Designing a minibinder against a Caenorhabditis brenneri BTB domain-containing protein

Our target is a BTB domain-containing protein from Caenorhabditis brenneri: MFDFIERDGRSFFGHKQIVKLQSKMISDKDWIRVPKSITVEELCVFLQVTHGVRLQLTAKELKRTIEIASRFGFINTVRYCEQQLIKKDEQSKLKLTRKIKLAVKFKLERYLNHLIKQIKSPERLMRILKRLKIEKLSSESMKTFVGKYLELIDI

Our starting minibinder, the first parent sequence, is: DERRRRAKRLLELAKYLYYNPPDKSPDQEKFYYDFFRLAKDYYYLFSNGDFDEDAVERIRRRLRRLL

Modelled complex:
């Protein structure tokens, strides 16, 4: 058993083999303390997704699960949630800039590529770029933005 | 006229990134410098109203090769 110890001392359990195979951060531990900012409900959703339970998650729940999975280094859970974000994008009420900020923050390259395709004017792309934390962009992400800009101005 | 406007937009992006680089590694600083220089050369092709289509295509290829 791998223990997720929440702020009130309760333990939530994962399969040791699944947890250790999916997280680079956890390979030498049998437990981890869960930050108090993560609710019991959010932890349970994260554990179910990580263990292969197929849940119908809203965009907000997917975003939160990505945040938690990233904190614990669960790369495969992040990738799964990213795929679900792409599939459900037309149903999301979030503004495009907020989605792009999420993709940049958590290095969701596939989601970023999907979102950038929705930008139809160079002016909008420039406004979005100026609203991002530039110091957080990877060089690959920045080249993706430049490539899209060249496309929008027919270069 | 339209190509000049597009070249100006490209130069504004390149200038913005050159002065606001997300990564100061030598490889990335070279990328932003090269991008800014090519964007300037591209814009200057249209500044005099008389331009060489072969020169335009050469710079377009160089811009694409940066990526």
């Amino acid at each position: 058993m791998f223990d997720f110890i929440e702020r009130d001392g309760r333990s939530f359990f994962g399969h040791k083999q699944i947890v250790k195979l999916q997280s680079k951060m956890i390979s030498d531990k049998d437990w981890i303390r869960v930050p108090k900012s993560i609710t019991v409900e959010e932890l349970c959703v994260f554990l179910q997704v990580t263990h292969g339970v197929r849940l119908q998650l809203t965009a907000k729940e997917l975003k939160r699960t990505i945040e938690i999975a990233s904190r614990f280094g669960f790369i495969n859970t992040v990738r799964y949630c990213e795929q679900q974000l792409i599939k459900k994008d037309e149903q999301s009420k979030l503004k495009l800039t907020r989605k792009i900020k999420l993709a940049v923050k958590f290095k969701l390259e596939r989601y970023l590529n999907h979102l950038i395709k929705q930008i139809k004017s160079p002016e909008r792309l420039m406004r979005i770029l100026k609203r991002l934390k530039i110091e957080k962009l990877s060089s690959e992400s920045m080249k993706t933005f430049v490539g899209k800009y060249l496309e929008l101005i027919d270069i | 006229d339209e190509r000049r406007r597009r070249a100006k937009r490209l130069l504004e992006l390149a200038k913005y990134l050159y002065y606001n680089p997300p990564d100061k590694s030598p490889d990335q600083e070279k990328f932003y410098y090269d991008f800014f220089r090519l964007a300037k050369d591209y814009y200057y092709l249209f500044s005099n109203g008389d331009f060489d289509e072969d020169a335009v295509e050469r710079i377009r290829r160089r811009l694409r090769r940066l990526l």

Every structure and binding effect here is predicted by computer, not measured at the bench.

Candidate 1. Carrying Glu12Ala, Phe31Leu and Arg64Met, the predicted complex appears far less stable than with the parent sequence. In the parent, binder Phe31 rests against the target's Lys143, binder Arg64 hydrogen-bonds to the backbone of the target's Ile155, and Glu12 has no lasting partner. The mutant cannot be placed reliably, so we cannot say which mutation is responsible.

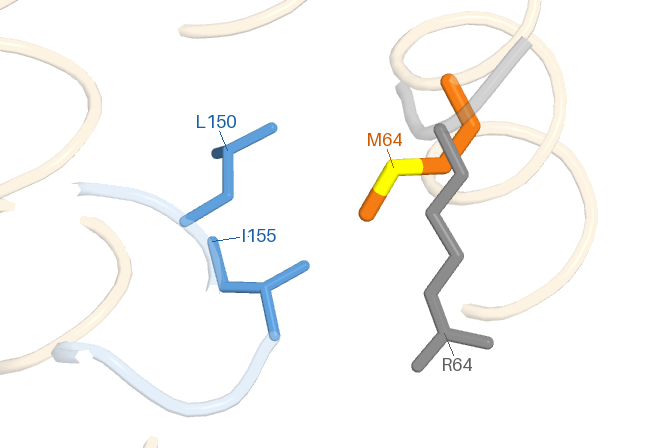
Arg64Met near Leu150 and Ile155, with the old side chain gray, the new one orange and the target's residues blue. Here and below, any dashes link polar atoms that lie close in one sampled model; some don't hold up in repeat predictions, and the text doesn't count them.

Candidate 2. Compared with the parent sequence, the binder carrying Glu12Gln, Tyr16Met and Leu17Phe shows essentially no change in predicted affinity. On helix 1, Phe17 extends leucine's contact with the target's Met142 to Ile134, Leu137 and Val146. But Met16 gives up tyrosine's hold on the target's Met126 and Lys130 and, like Gln12, only grazes Met126. Gains and losses may cancel.

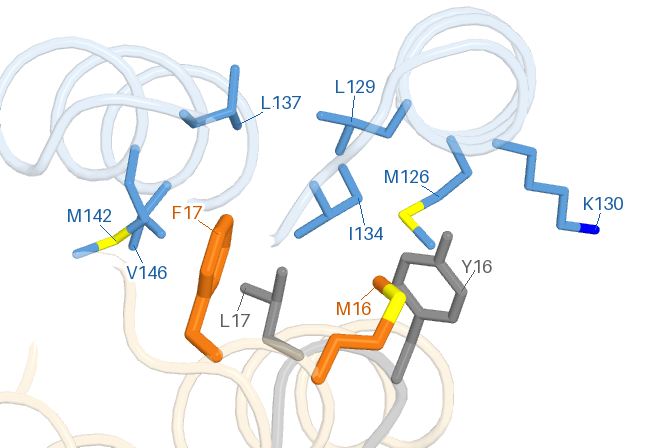
Leu17Phe and Tyr16Met with the target's Met126, Lys130, Ile134, Leu137, Met142 and Val146.

Candidate 3. Carrying Leu13Phe, Pro21Asp, Arg60Ile and Leu67Trp, the binder is predicted to be weaker than the parent sequence. Phe13 and Trp67 both cover more hydrophobic target surface. However, Asp21 brings a negative charge beside the target's Glu135, and Ile60 loses arginine's hydrogen bond to the target's Asp154 backbone. Those costs could outweigh the added packing.

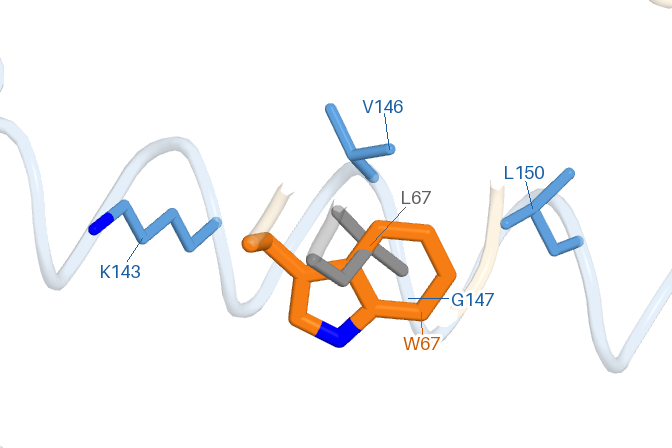
Leu67Trp beside the target's Lys143, Val146, Gly147 and Leu150.

Candidate 4. We set the Leu10Trp, Tyr16Gln, Phe35Ala variant against the parent sequence, and its predicted binding is judged much worse. No dependable complex emerges. In the parent, Leu10 nestles among the target's Tyr149, Leu150, Ile153 and Ile155, where tryptophan may be too bulky. The other mutations strip aromatic rings from beside the target's Met126 and Val146, which could also matter.

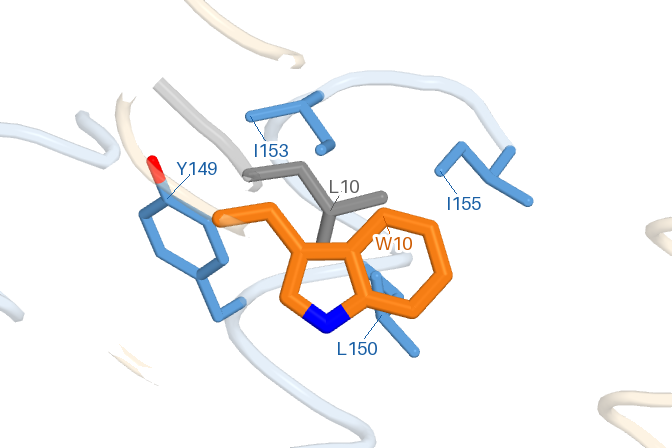
Leu10Trp among the target's Tyr149, Leu150, Ile153 and Ile155.

Candidate 5. With Leu67Val alone, the modelled complex appears about as stable as with the parent sequence. The binder's last residue keeps the target's Val146 and exchanges Lys143 for Gly147 and Leu150. This looks like an even trade, so we keep leucine.

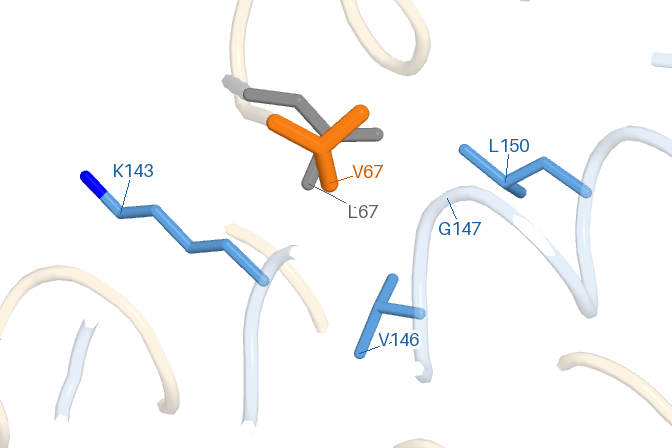
Leu67Val with the target's Lys143, Val146, Gly147 and Leu150.

Candidate 6. Relative to the parent sequence, the binder carrying Leu13Val, Tyr16Leu, Leu17Ile and Arg64Met shows a large loss of predicted affinity. Its placement is too uncertain to read new contacts. The original residues at 13, 16 and 17 meet the target's Met126, Tyr149, Lys130 and Met142. Shrinking two may hollow out that interface, and beta-branched valine and isoleucine suit a helix less well than leucine.

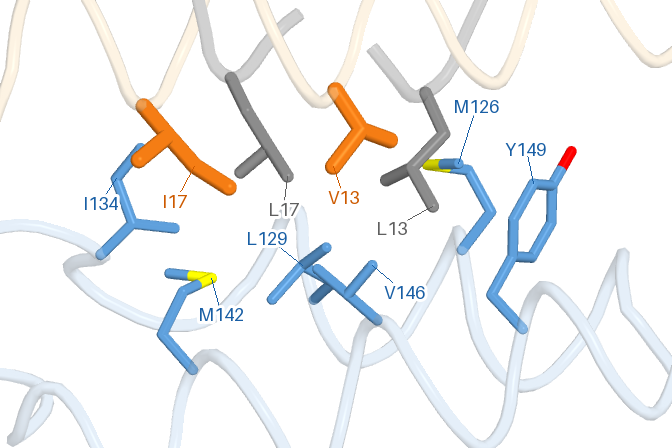
Leu13Val and Leu17Ile facing the target's Met126, Met142, Val146 and Tyr149.

Candidate 7. Carrying Leu17Ser, the binder is predicted to be much the same as the parent sequence. Serine only brushes the target's Met142, which leucine lay against, and the binder repositions. Its Arg6 switches salt bridges from the target's Asp154 to Glu123, while its Arg9 loses bonds to Glu123 and the Tyr149 backbone. Leucine's packing here seems dispensable, at least when the binder can readjust.

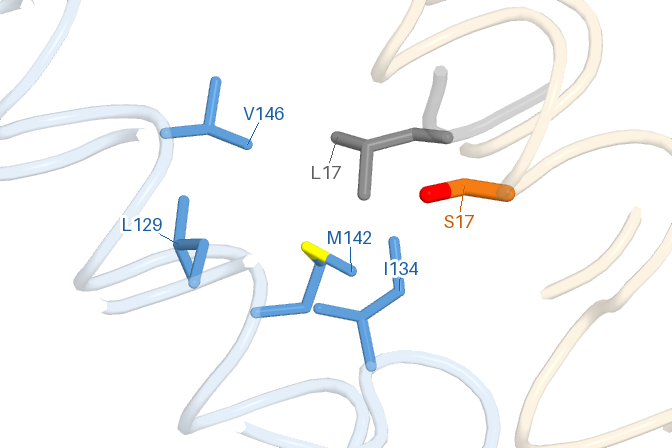
Leu17Ser near the target's Leu129, Ile134, Met142 and Val146.

Candidate 8. The Arg9Phe, Leu13Trp, Pro21Met, Arg60Val variant is judged worse than the parent sequence in predicted binding. The new rings both reach the target's Leu129 and Tyr149, and Met21 meets its Glu135. But the binder moves, its Leu10 leaves the target's Ile153 and Ile155, and the polar bonds of Arg9 and Arg60 disappear. Two large rings a helical turn apart may be more than this surface accommodates.

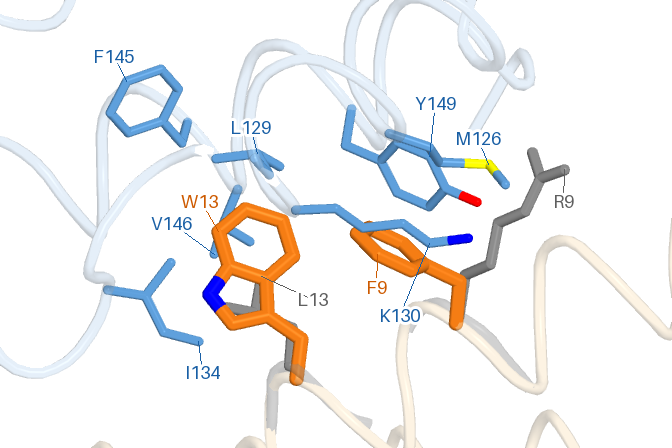
Leu13Trp and Arg9Phe near the target's Met126, Leu129, Phe145 and Tyr149, with the old binder overlaid on the new pose.

Candidate 9. With Leu17Lys, Gln28Ser, Tyr32Trp and Arg64Lys, the predicted complex appears less stable than with the parent sequence. Lys17 hydrogen-bonds to the target's Ile134 backbone, Trp32 to its Ser139, and Lys64 pairs with its Asp154. Meanwhile Ser28 nearly loses the target's Ser139, and the binder shifts, breaking the original salt bridges of its Arg6 and Arg9. The new polar bonds may not repay the cost of shedding water.

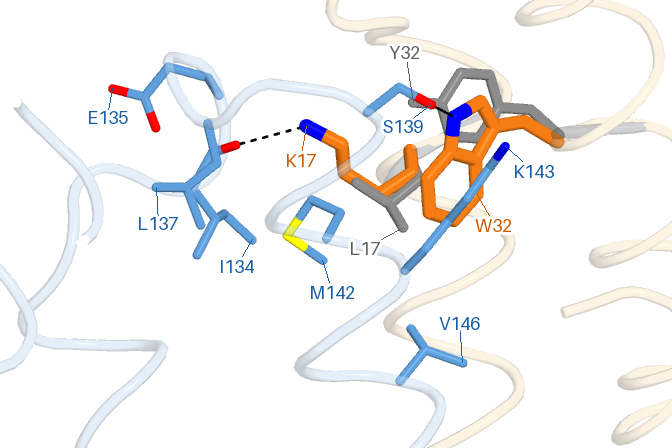
Leu17Lys and Tyr32Trp near the target's Ile134, Ser139 and Met142, with the old binder overlaid on the new pose.

Candidate 10. Against the parent sequence, the binder carrying Leu13Phe alone shows a gain in predicted affinity. Phenylalanine keeps leucine's contacts with the target's Met126 and Tyr149 and adds Leu129 and Val146, probably filling this hydrophobic patch more completely. Candidate 3 had the same mutation, so its companions there apparently masked the benefit. This becomes our parent sequence.

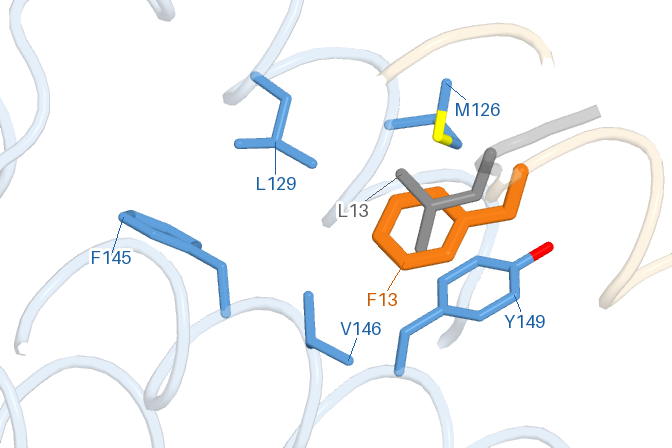
Leu13Phe among the target's Met126, Leu129, Phe145, Val146 and Tyr149.

Candidate 11. Carrying Pro21Ser, the binder is expected to bind about as well as the parent sequence. Proline, in the loop after helix 1, now leans on the target's Ile134 and Glu135, whereas serine only skims them. That packing seems to contribute little, and the parent stands.

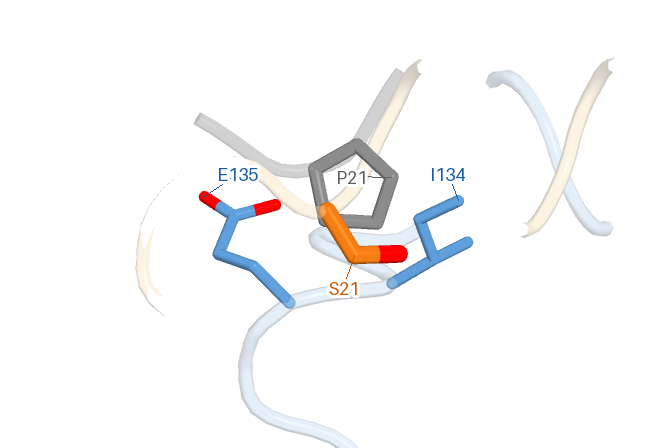
Pro21Ser beside the target's Ile134 and Glu135.

Candidate 12. We compare the Arg9Met, Tyr32Leu, Arg64Leu variant with the parent sequence, and its predicted binding is judged better. Met9 gives up the salt bridge to the target's Glu123 but keeps Pro122, adds Ile153 and makes a backbone hydrogen bond with Tyr149. Leu32 preserves tyrosine's contact with the target's Met142, while Leu64 loses the bond to Ile155. A flexible hydrophobic chain plausibly suits position 9, though no mutation is isolated. All three go forward.

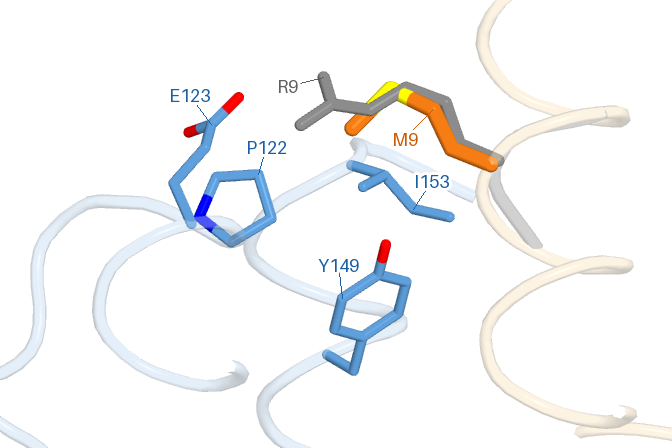
Arg9Met with the target's Pro122, Glu123, Tyr149 and Ile153.

Candidate 13. With Leu64Asn, the modelled complex appears roughly as stable as with the parent sequence. Leucine, on helix 3, only just reaches the target's Leu150, and asparagine finds no regular partner. Leu64's own contact therefore probably explains little of the previous gain. We leave the parent unchanged.

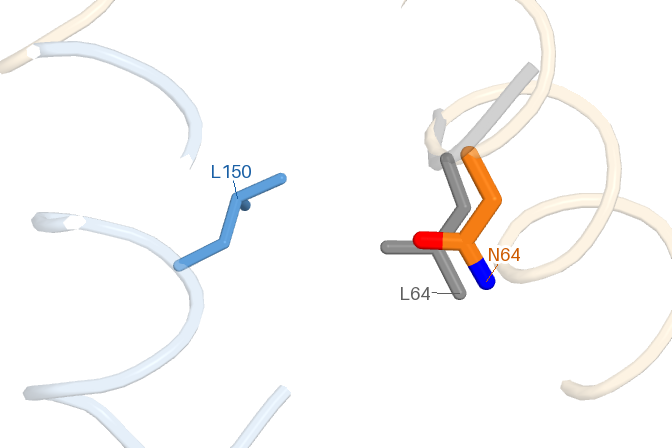
Leu64Asn near the target's Leu150.

Candidate 14. Compared with the parent sequence, the binder carrying Tyr16Trp, Pro21Ser, Gln28Leu and Phe31Leu shows a gain in predicted affinity. Trp16 retains the target's Met126, Lys130 and Ile134 and adds Leu129. On helix 2, Leu28 trades a hydrogen bond to the target's Ile134 backbone for packing against Glu135 and Met142, and Leu31 exchanges Val146 for Ser139. Ser21 keeps proline's partners and was neutral alone, so broader hydrophobic coverage from the others is a plausible explanation. All four enter the parent sequence.

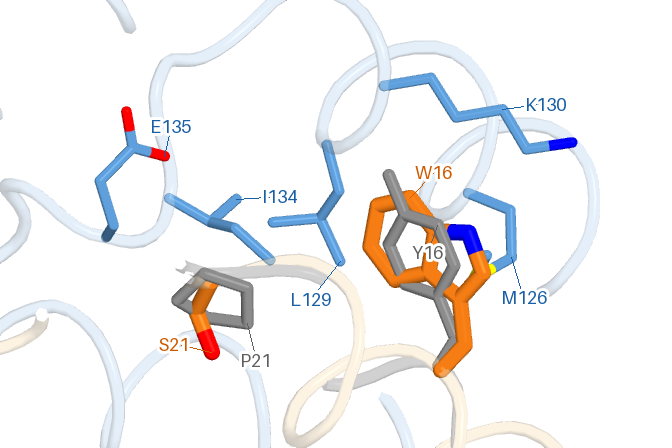
Tyr16Trp and Pro21Ser with the target's Met126, Leu129, Lys130, Ile134 and Glu135.

Candidate 15. Carrying Leu17Asn, Leu28Phe, Leu63Tyr and Leu66Ala, the binder is predicted to be far weaker than the parent sequence. No trustworthy binding mode is found. The parent's Leu17 and Leu28 both contact the target's Met142, while Leu63 and Leu66 hardly reach the target. Crowding near Met142 or disturbing the binder's own helical packing could be responsible, but the contacts cannot decide it.

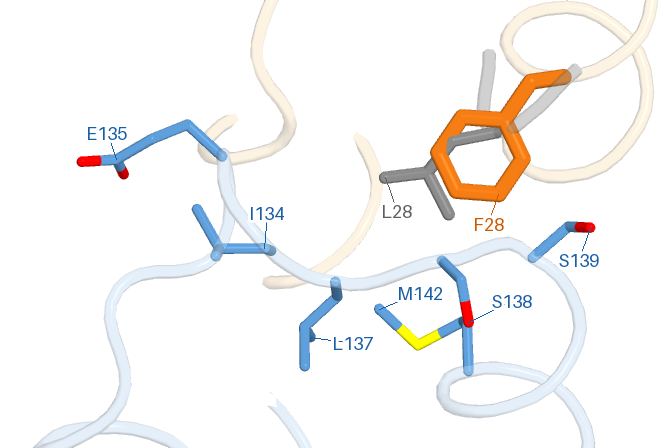
Leu28Phe near the target's Ile134, Glu135, Ser139 and Met142.

Candidate 16. The Phe13His, Phe35Trp, Tyr42Gln variant is judged much worse than the parent sequence in predicted binding. His13 hydrogen-bonds to the target's Tyr149 but abandons Leu129 and Val146. Trp35 also leaves Val146, for the target's Tyr149 and Leu150, and Gln42 loses tyrosine's contact with Ile155. Binder Arg6 loses its salt bridge too. Uncovering the hydrophobic center of the site is a likely cost.

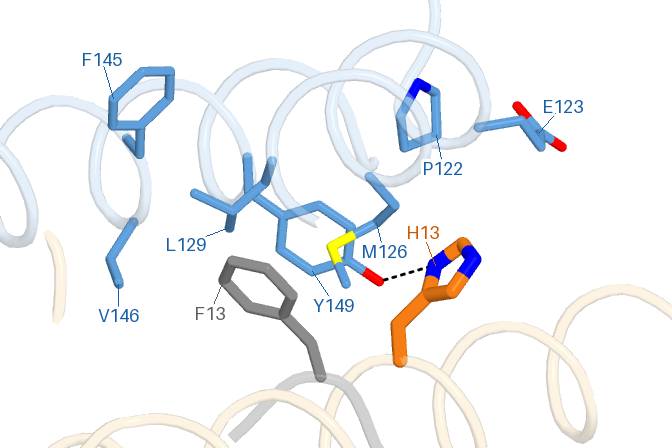
Phe13His among the target's Glu123, Met126, Leu129, Val146 and Tyr149.

Our best design is candidate 14, with a confidently modelled interface and far better predicted binding than the start. It carries Arg9Met, Leu13Phe, Tyr16Trp, Pro21Ser, Gln28Leu, Phe31Leu, Tyr32Leu and Arg64Leu.

Its sequence is: DERRRRAKMLLEFAKWLYYNSPDKSPDLEKLLYDFFRLAKDYYYLFSNGDFDEDAVERIRRRLLRLL

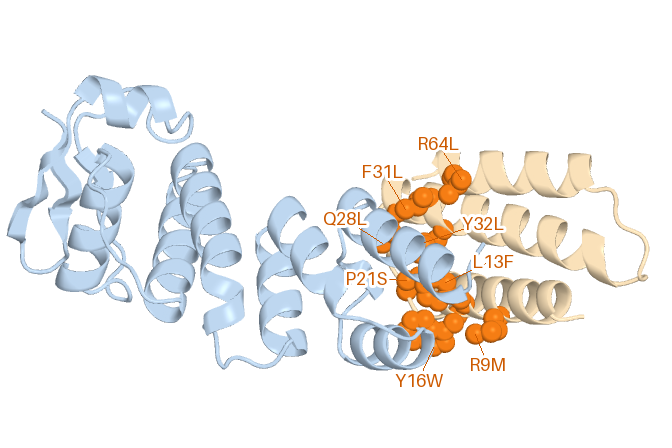
The whole final complex, with the target pale blue, the binder pale orange and side chains changed from the start as orange spheres.

So what does this target want? The predictions favor well-fitted hydrophobic side chains. The clearest case is phenylalanine at binder position 13, against the target's Met126, Leu129, Val146 and Tyr149. Around it, on evidence from combined mutations, they favor tryptophan at 16 over the target's Met126 to Ile134, methionine at 9 by its Pro122 and Ile153, and leucines at 28, 31 and 32 around its Met142.

The favored design also retains Leu10 against the target's Leu150 and Ile153, Phe35 against Val146, Tyr42 and Arg60 against Ile155, and Arg6 paired with Asp154. Binder positions 17, 21, 64 and 67 each tolerate a single substitution with little predicted effect.

The predictions discourage small or polar residues at 13, extra bulk at 10, large rings crowded together at 9 and 13, replacing Phe35 or Arg60, and a negative charge beside the target's Glu135, although each warning comes from several mutations made together. They favor keeping the hydrophobic center covered over adding polar bonds at its expense.